Engineer: The target is a DUF2004 domain-containing protein from Bacillaceae: MESIQLFTKFMGLHADTAIDERKISFESTELYQDEIDEKLIPIMHLKQLPNPIQFDTLLYEDDKGNDWIAGIVVNPATNVREYIVLIHNGQPIVNEFLL

The starting nanobody, numbered sequentially, is: QVQLQESGGGLVQPGGSLRLSCAASGRSSVFSPMSWFRQAPGKEREFVATAGNDPDSSFYADSVQGRFTVSRDNAKNTVYLQMNSLKPEDTAVYYCAILRKRSEDDYDYYWGQGTQVTVSS

The predicted pose of the binder on its target:
Amino acid sequence: MESIQLFTKFMGLHADTAIDERKISFESTELYQDEIDEKLIPIMHLKQLPNPIQFDTLLYEDDKGNDWIAGIVVNPATNVREYIVLIHNGQPIVNEFLL
Amino acid sequence: QVQLQESGGGLVQPGGSLRLSCAASGRSSVFSPMSWFRQAPGKEREFVATAGNDPDSSFYADSVQGRFTVSRDNAKNTVYLQMNSLKPEDTAVYYCAILRKRSEDDYDYYWGQGTQVTVSS
């Protein structure tokens, strides 16, 4: 499943408004685990993830002004999406391995 | 390779207010704490405040506690420093910084270029 589809799936489980996929911003980047705010991803999950992490970062601002942000961990060798953190208004509301 | 750009500095009278901004390049910066430091002439760079993802996770140096407030706007990839009740001692170049890596004894940051704040009669 592509990162945009994962983002809309997980937002859809929590959002109370329609999602306009055209408003989703997307960027792929690399982060070392030390760069990540420790309140966003539990240490026990980080220990199972690569270092550095290849992140697909997705952002959406809904019609009510709420921020939705996903970090999706992509395995660079296989292109498999392995993990998602979903952040709603600064709060991590999903922390899941995708397999 | 995040790039940081501060703005909003200037000349203000004691007791005045200023709002600094730090725009970050790259969406992945939203996963990292963003901090403010300052450096007065002839002094070492000192910590001012850190903006966490939620207001309760922000923290401040003792010298600015109660006067300065940090906030984030993730949609704009920007961090703010609201500075109230400014004193001449707050005169410095203000830098925003994002943690590149940390260890028990050493922190490494990406730094902005700085913005001058001058508090003077």

Analyst: Every structure and change in binding described here is predicted, not measured.

Engineer: In the binder, Arg27 hydrogen-bonds to target Ser25 and Glu27 and lies against Thr57. Binder Pro33 rests on target Asp37, while binder Gly26 and Arg100 graze target Glu27 and Glu35, respectively. Is the effect of p.Gly26Asp + p.Arg27Glu + p.Pro33Tyr + p.Arg100His on affinity positive, negative, or null?

Analyst: Strongly negative in the prediction, with no reliable binding pose. Removing two arginines and adding two acids near target glutamates may cause repulsion, though no single change can be blamed.

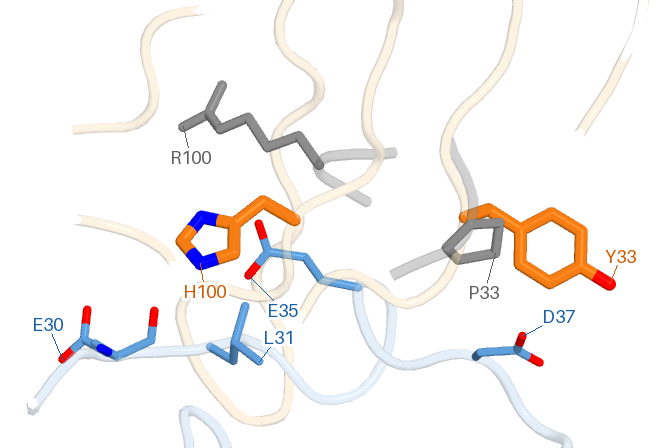
Changes p.Pro33Tyr + p.Arg100His are overlaid on the parent pose, with old side chains gray, new ones orange, and target Glu30, Leu31, Glu35 and Asp37 blue. Each close-up shows one of several predicted models, with close polar atoms joined by dashes; the text follows the consensus of the predictions, so the two can differ.

Engineer: Binder Ser28, in CDR1, sits against target Thr29 and Leu31. Is this binder improved by p.Ser28Gly?

Analyst: It appears not; predicted binding hardly changes, so the parent sequence stays. Glycine only brushes those residues, suggesting that the serine side chain contributes little.

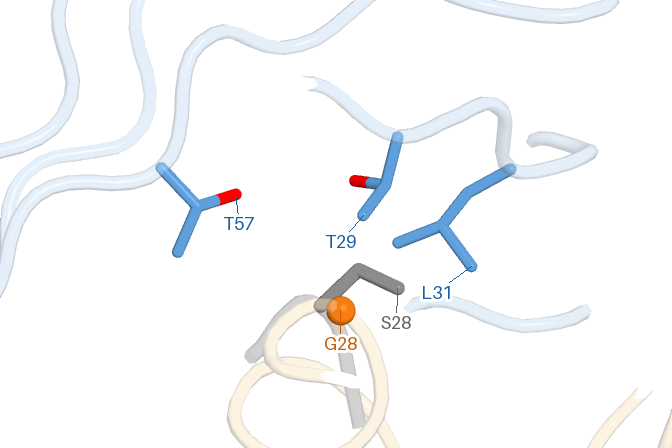
Change p.Ser28Gly is shown beside target Thr29, Leu31 and Thr57.

Engineer: Binder Val30 contacts target Ile69, binder Gly52 skims target Asp37, and binder Ser57 meets target Lys39. With binder Arg27 also replaced, does the nanobody bind better with p.Arg27Phe + p.Val30Ser + p.Gly52Glu + p.Ser57Asp?

Analyst: No, worse, as modelled. Binder Phe27 keeps the backbone bond to target Glu27 and meets Leu31, but loses Ser25. Binder Asp54 and Asp57 form salt bridges with target Lys39. Those gains may be outweighed by binder Ser30's looser hydrophobic contact and binder Glu52's closeness to the like-charged target Asp37.

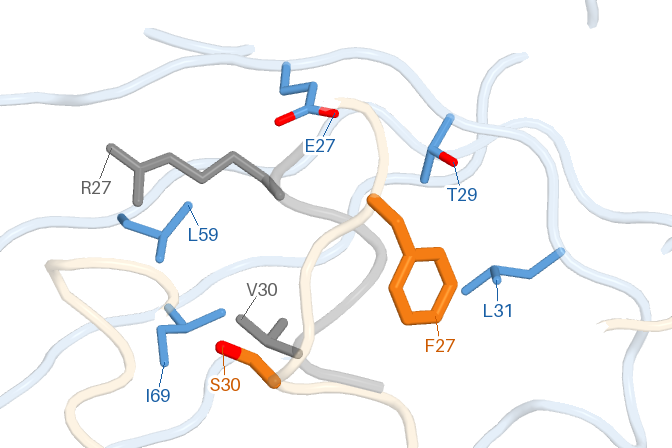
Changes p.Arg27Phe + p.Val30Ser appear near target Glu27, Leu31 and Ile69, with the parent overlaid on the new pose.

Engineer: Binder Ser32 hydrogen-bonds to the target's Glu35 backbone, and binder Asn53 bonds to target Asp37 while touching Leu40. Is the p.Ser32Glu + p.Asn53His + p.Ser57Asp + p.Arg100Ile design a poorer binder than the parent sequence?

Analyst: Yes, it is predicted to be much poorer, and it has no dependable placement. Extra negative charge and disrupted hydrogen bonds could both matter against this acidic stretch.

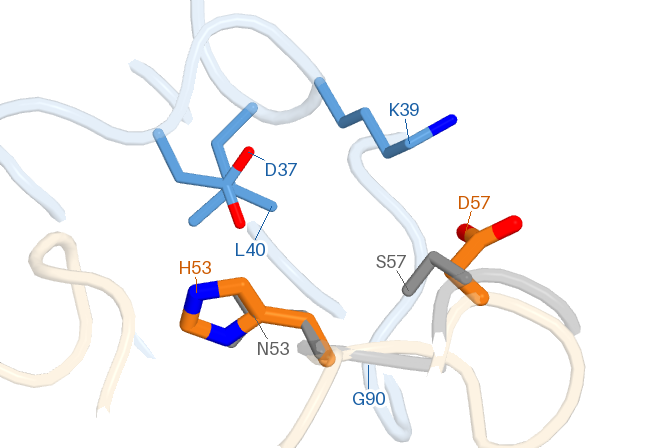
Changes p.Asn53His + p.Ser57Asp are shown with target Asp37, Lys39 and Leu40.

Engineer: In the binder's CDR3, Arg102 has no steady partner and Arg100 just reaches target Glu35. What does p.Arg100Thr + p.Arg102Tyr do to the strength of the complex?

Analyst: It weakens the modelled complex. The new threonine and tyrosine only graze target Glu35 and Tyr32, respectively. Binder Lys101 gains contact with target Asp34, but binder Phe31 loses target Leu40, which may be part of the cost.

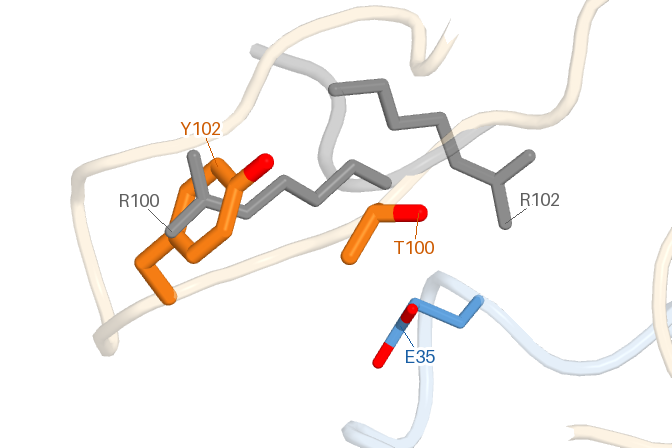
Changes p.Arg100Thr + p.Arg102Tyr appear with target Glu35, the parent overlaid on the new pose.

Engineer: Back at binder Ser28, against target Thr29 and Leu31, is the effect of p.Ser28Tyr on affinity positive, negative, or null?

Analyst: Negative, by a wide predicted margin. No credible pose emerges, probably because the ring is too bulky for this spot.

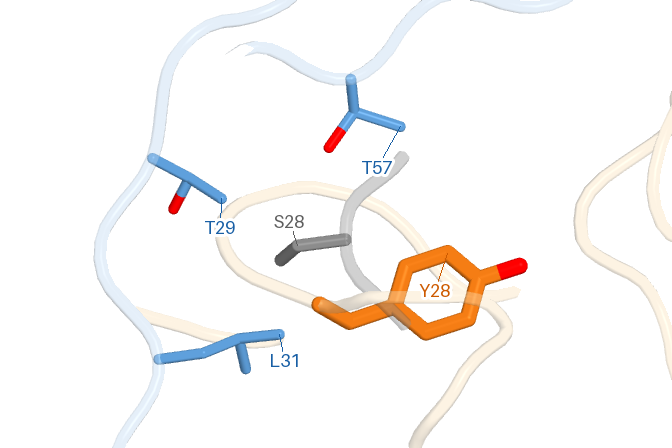
Change p.Ser28Tyr is overlaid on the parent pose beside target Thr29, Leu31 and Thr57.

Engineer: Take that same serine and the binder's unpartnered Arg102. Is this binder improved by p.Ser28Gly + p.Arg102Glu?

Analyst: It appears so; predicted binding improves, and this becomes the parent sequence. Both new residues touch lightly, glycine at target Thr29 and Leu31, glutamate at target Tyr32. Binder Asn53 and Lys101 settle against target Asp37 and Asp34, respectively. Since glycine alone is neutral, the glutamate or the pairing probably helps, perhaps by repositioning CDR3.

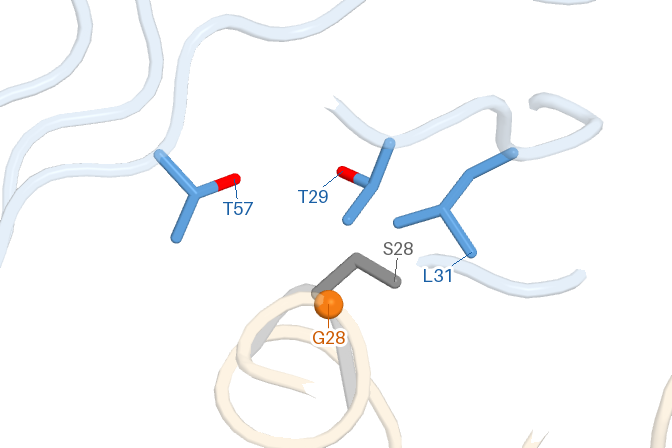
Change p.Ser28Gly is drawn with target Thr29, Leu31 and Thr57.

Engineer: Binder Phe31 nestles among target Leu31, Leu40, Phe55, Thr57, Ile69, Ala70, Gly71 and Ile87. Binder Asn53 contacts target Asp37 and Leu40, binder Arg100 now salt-bridges target Glu35, and binder Ser103 brushes target Tyr32. Is binding better with p.Phe31Tyr + p.Asn53Arg + p.Arg100Val + p.Ser103Thr?

Analyst: No, it is computed to be far worse, without a reliable pose. Burying a hydroxyl in a greasy pocket and removing a salt bridge are both plausible causes.

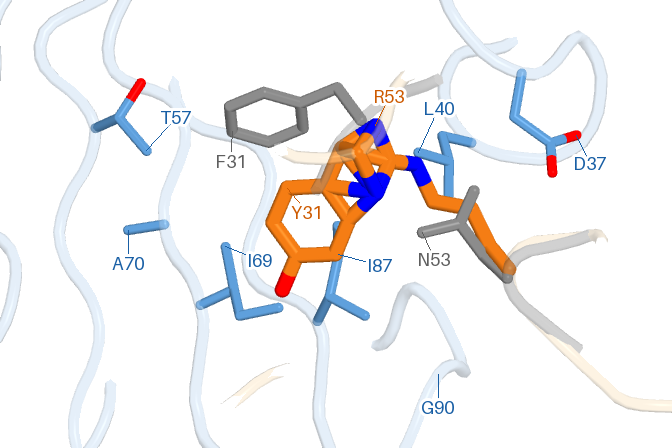
Changes p.Phe31Tyr + p.Asn53Arg are overlaid on the parent pose near target Asp37, Leu40, Ile69 and Ile87.

Engineer: Binder Pro33 and Ser57 rest on target Asp37 and Lys39, respectively. Binder Leu99 skims target Glu35, and binder Tyr107 has no steady contact. Is the p.Pro33Ser + p.Ser57Asn + p.Leu99Tyr + p.Tyr107Glu design a poorer binder than the parent sequence?

Analyst: No, it is a better predicted binder, and all four changes carry forward. Binder Asn57 adds a hydrogen bond to target Asp37, which binder Ser33 only grazes. Binder Tyr99 leans on target Asp34, and binder Arg100 gains a bond to the target's Glu35 backbone. Together these may outweigh placing binder Glu107 near the acidic target Asp34.

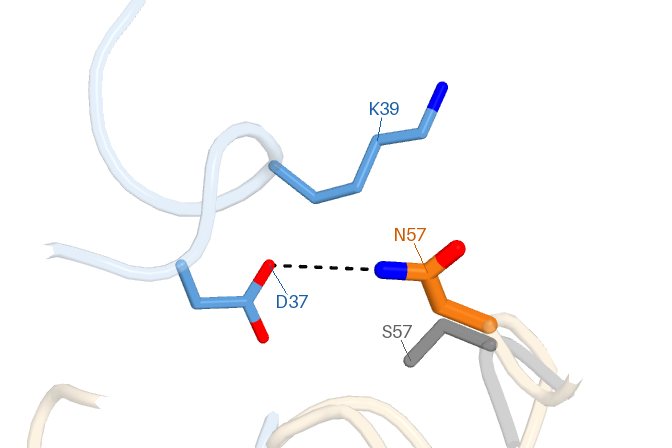
Change p.Ser57Asn is shown with target Asp37 and Lys39.

Engineer: Binder Asn57, in CDR2, now bonds to target Asp37 and touches Lys39. What does p.Asn57Gly do to the strength of the complex?

Analyst: Nothing notable in the prediction, so asparagine stays. Its hydrogen bond disappears, as does binder Arg100's bond to the target backbone. A new bond from binder Asp54 to target Gln91 may compensate.

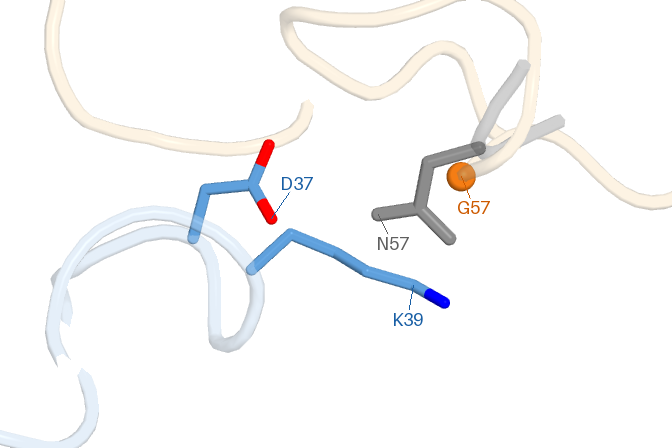
Change p.Asn57Gly appears beside target Asp37 and Lys39.

Engineer: Binder Arg27 now salt-bridges target Glu35, while binder Ser33, Asn57 and Tyr99 lie along target Asp34, Asp37 and Lys39. Is the effect of p.Arg27Lys + p.Ser33His + p.Asn57Gln + p.Tyr99His positive, negative, or null?

Analyst: Sharply negative for predicted affinity. Binder His33 and Gln57 both contact target Asp37, but binder Lys27 lacks the salt bridge and binder His99 loses target Asp34. A looser hold on those acids is a likely explanation.

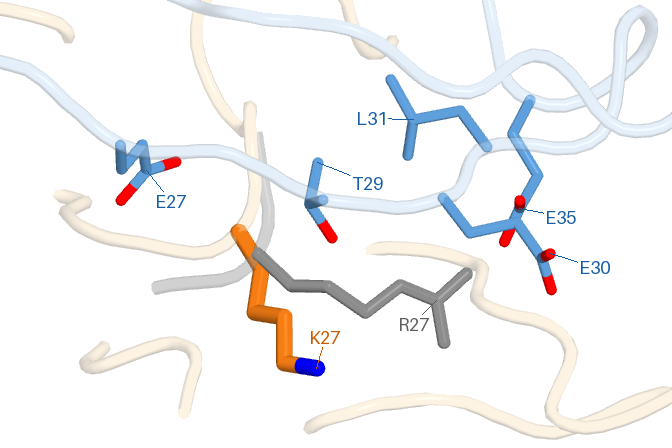
Change p.Arg27Lys is shown near target Glu27, Glu30 and Glu35.

Engineer: Like binder Arg27, binder Lys101 engages target Glu35, and it also touches target Tyr32 and salt-bridges Asp34. Is this binder improved by p.Arg27Leu + p.Lys101His?

Analyst: It appears not; predicted binding worsens greatly and the pose becomes uncertain. Leucine and a mostly neutral histidine presumably cannot replace two salt bridges.

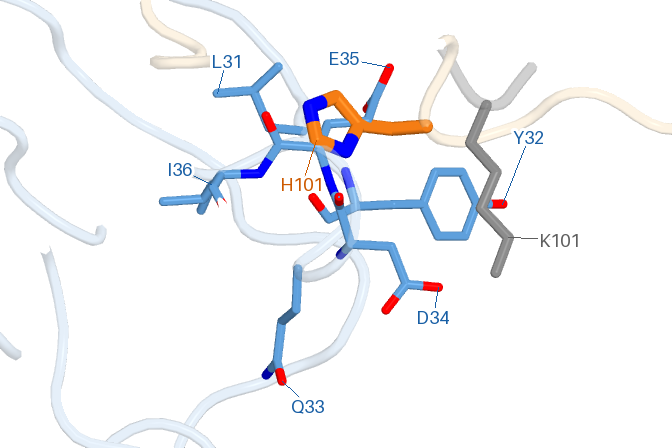
Change p.Lys101His is overlaid on the parent pose beside target Tyr32, Asp34 and Glu35.

Engineer: Binder Gly26 and Gly28 both graze target Glu27, while binder Tyr99 and Arg100 hold target Asp34 and Glu35. Is binding better with p.Gly26Ser + p.Gly28Tyr + p.Tyr99Ser + p.Arg100Lys?

Analyst: No, much worse by prediction, with no trustworthy pose. Tyrosine at binder position 28 is a suspect, given its earlier effect alone, but the other changes may contribute.

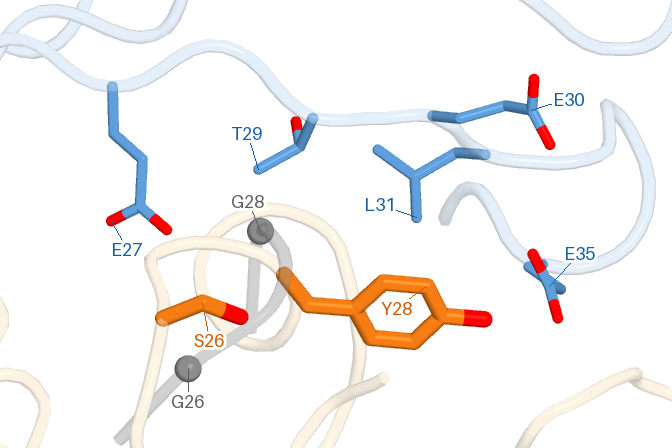
Changes p.Gly26Ser + p.Gly28Tyr appear with target Glu27, Thr29 and Leu31.

Engineer: Returning to binder Asn57, beside target Asp37 and Lys39, is the p.Asn57Tyr design a poorer binder than the parent sequence?

Analyst: No, it is modelled as equivalent, and the parent sequence stands. Tyrosine keeps contact with target Lys39 but loses the Asp37 bond, while binder Asp54 again bonds to target Gln91. This position seems tolerant of size.

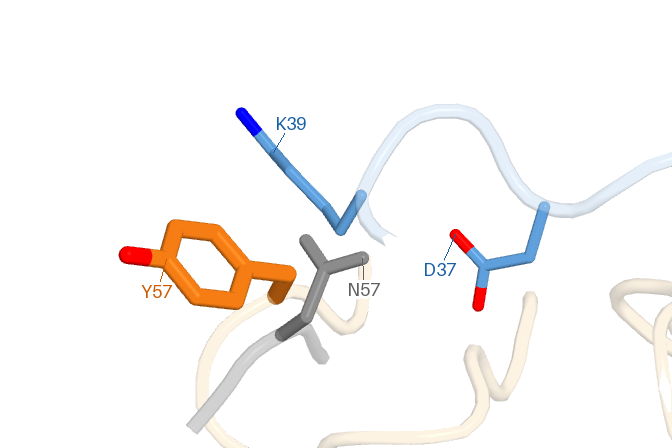
Change p.Asn57Tyr is drawn with target Asp37 and Lys39.

Engineer: Binder Tyr99 rests on target Asp34, with binder Glu107 nearby. What does restoring the original residues, p.Tyr99Leu + p.Glu107Tyr, do to the strength of the complex?

Analyst: It greatly weakens the predicted complex. Both restored residues make only glancing contact. Despite new contacts elsewhere, target Glu35 loses its salt bridge with binder Arg27 and its backbone bond with binder Arg100. The replaced pair may help position those arginines, though their separate roles are unresolved.

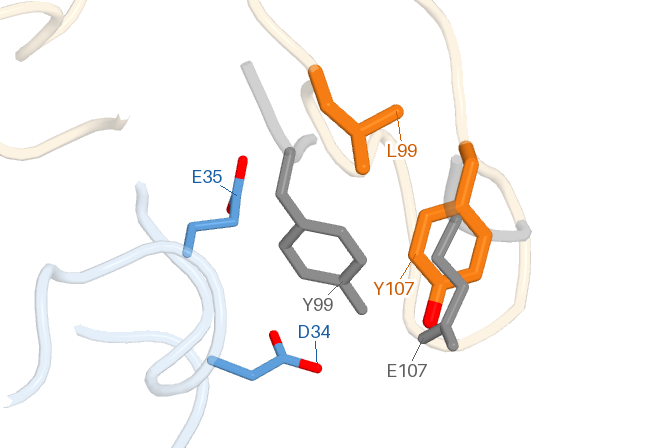
Changes p.Tyr99Leu + p.Glu107Tyr are shown with target Asp34 and Glu35.

Engineer: Binder Arg100 lies along target Glu35, pairing with its charge and bonding to its backbone. Is the effect of p.Arg100Asn on affinity positive, negative, or null?

Analyst: Heavily negative, as computed, leaving no reliable pose. Asparagine is uncharged and probably too short to reproduce that grip.

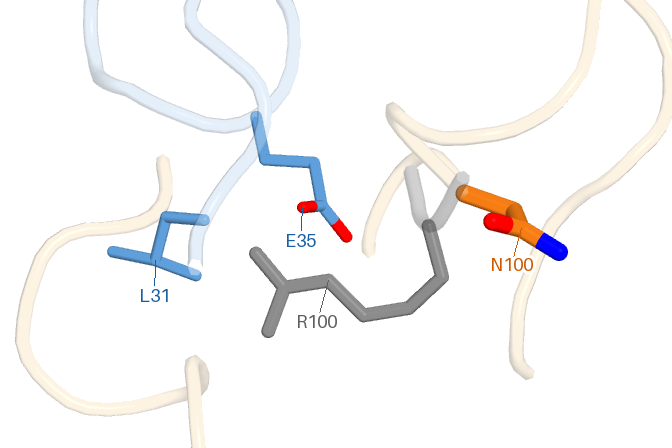
Change p.Arg100Asn is overlaid on the parent pose near target Leu31 and Glu35.

Engineer: Binder Gly28 lightly touches target Glu27, Thr29 and Leu31. Is this binder improved by p.Gly28His?

Analyst: It appears not; modelled binding is far worse. Histidine fits against target Thr29 and Leu31, but binder Arg27 loses its salt bridge, binder Phe31 loses target Ala70, and binder Tyr99 loses target Asp34. Bulk here seems to displace more valuable contacts.

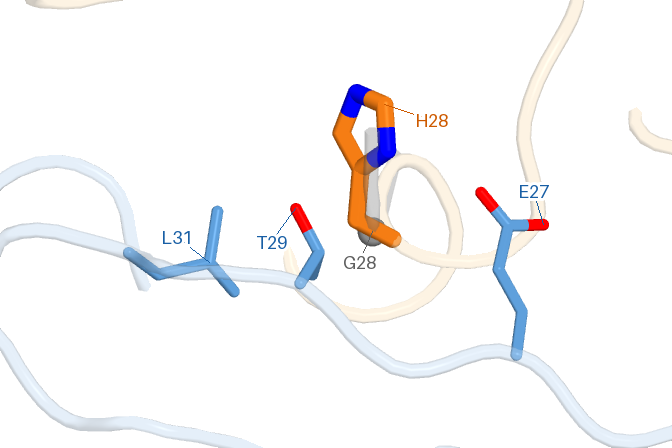
Change p.Gly28His appears beside target Glu27, Thr29 and Leu31.

Engineer: Consider binder Arg100 again, anchored on target Glu35. Does the nanobody bind better with p.Arg100Tyr?

Analyst: No, far worse in the prediction, with no convincing placement. Neither a small polar residue nor a large aromatic one substitutes, suggesting that arginine's charge and reach matter.

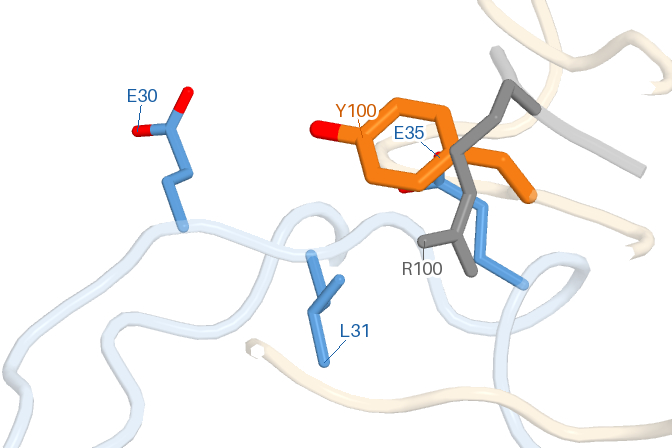
Change p.Arg100Tyr is overlaid on the parent pose near target Glu30, Leu31 and Glu35.

Engineer: Binder Asn53, in CDR2, touches target Leu40 and bonds through its own backbone to target Asp37. Is the p.Asn53Leu design a poorer binder than the parent sequence?

Analyst: No, it is predicted to bind better, and the change is kept. Leucine retains the backbone bond and presses against both residues, probably suiting the hydrophobic target Leu40 better than an amide does. Binder Ser33 gains a hydrogen bond to target Asp37, although binder Arg100 loses its bond to the target backbone.

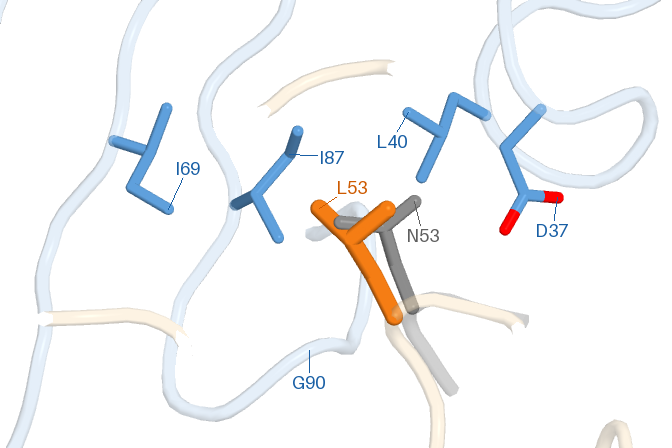
Change p.Asn53Leu is shown with target Asp37, Leu40, Ile69 and Ile87.

Engineer: Which design is best overall?

Analyst: That one, with far better predicted binding than the start and a confidently modelled interface. It carries p.Ser28Gly + p.Pro33Ser + p.Asn53Leu + p.Ser57Asn + p.Leu99Tyr + p.Arg102Glu + p.Tyr107Glu, and reads: QVQLQESGGGLVQPGGSLRLSCAASGRGSVFSSMSWFRQAPGKEREFVATAGLDPDNSFYADSVQGRFTVSRDNAKNTVYLQMNSLKPEDTAVYYCAIYRKESEDDEDYYWGQGTQVTVSS

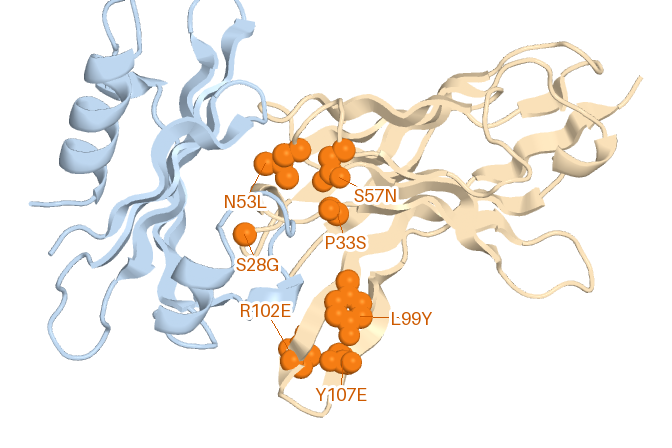
The final complex shows the target in pale blue and the binder in pale orange, with side chains that differ from the start as orange spheres.

Engineer: What does this target want from a binder?

Analyst: The predictions favor a hydrophobic center beside well-placed positive charges. Binder Phe31, flanked by Val30 and Leu53, covers the patch around target Leu40 and Ile69. Binder Arg27, Arg100 and Lys101 pair with target Asp34 and Glu35, with the evidence clearest for binder Arg100. The small polar binder residues Ser32 and Ser33 add hydrogen bonds to target Glu35 and Asp37.

On the binder, the predictions also favor glycine or serine at position 28, Glu102 alongside Gly28, and Tyr99 together with Glu107, while position 57 accepts asparagine, glycine or tyrosine. They argue against bulky rings at position 28 and against giving up the positive side chains that reach the target's acids.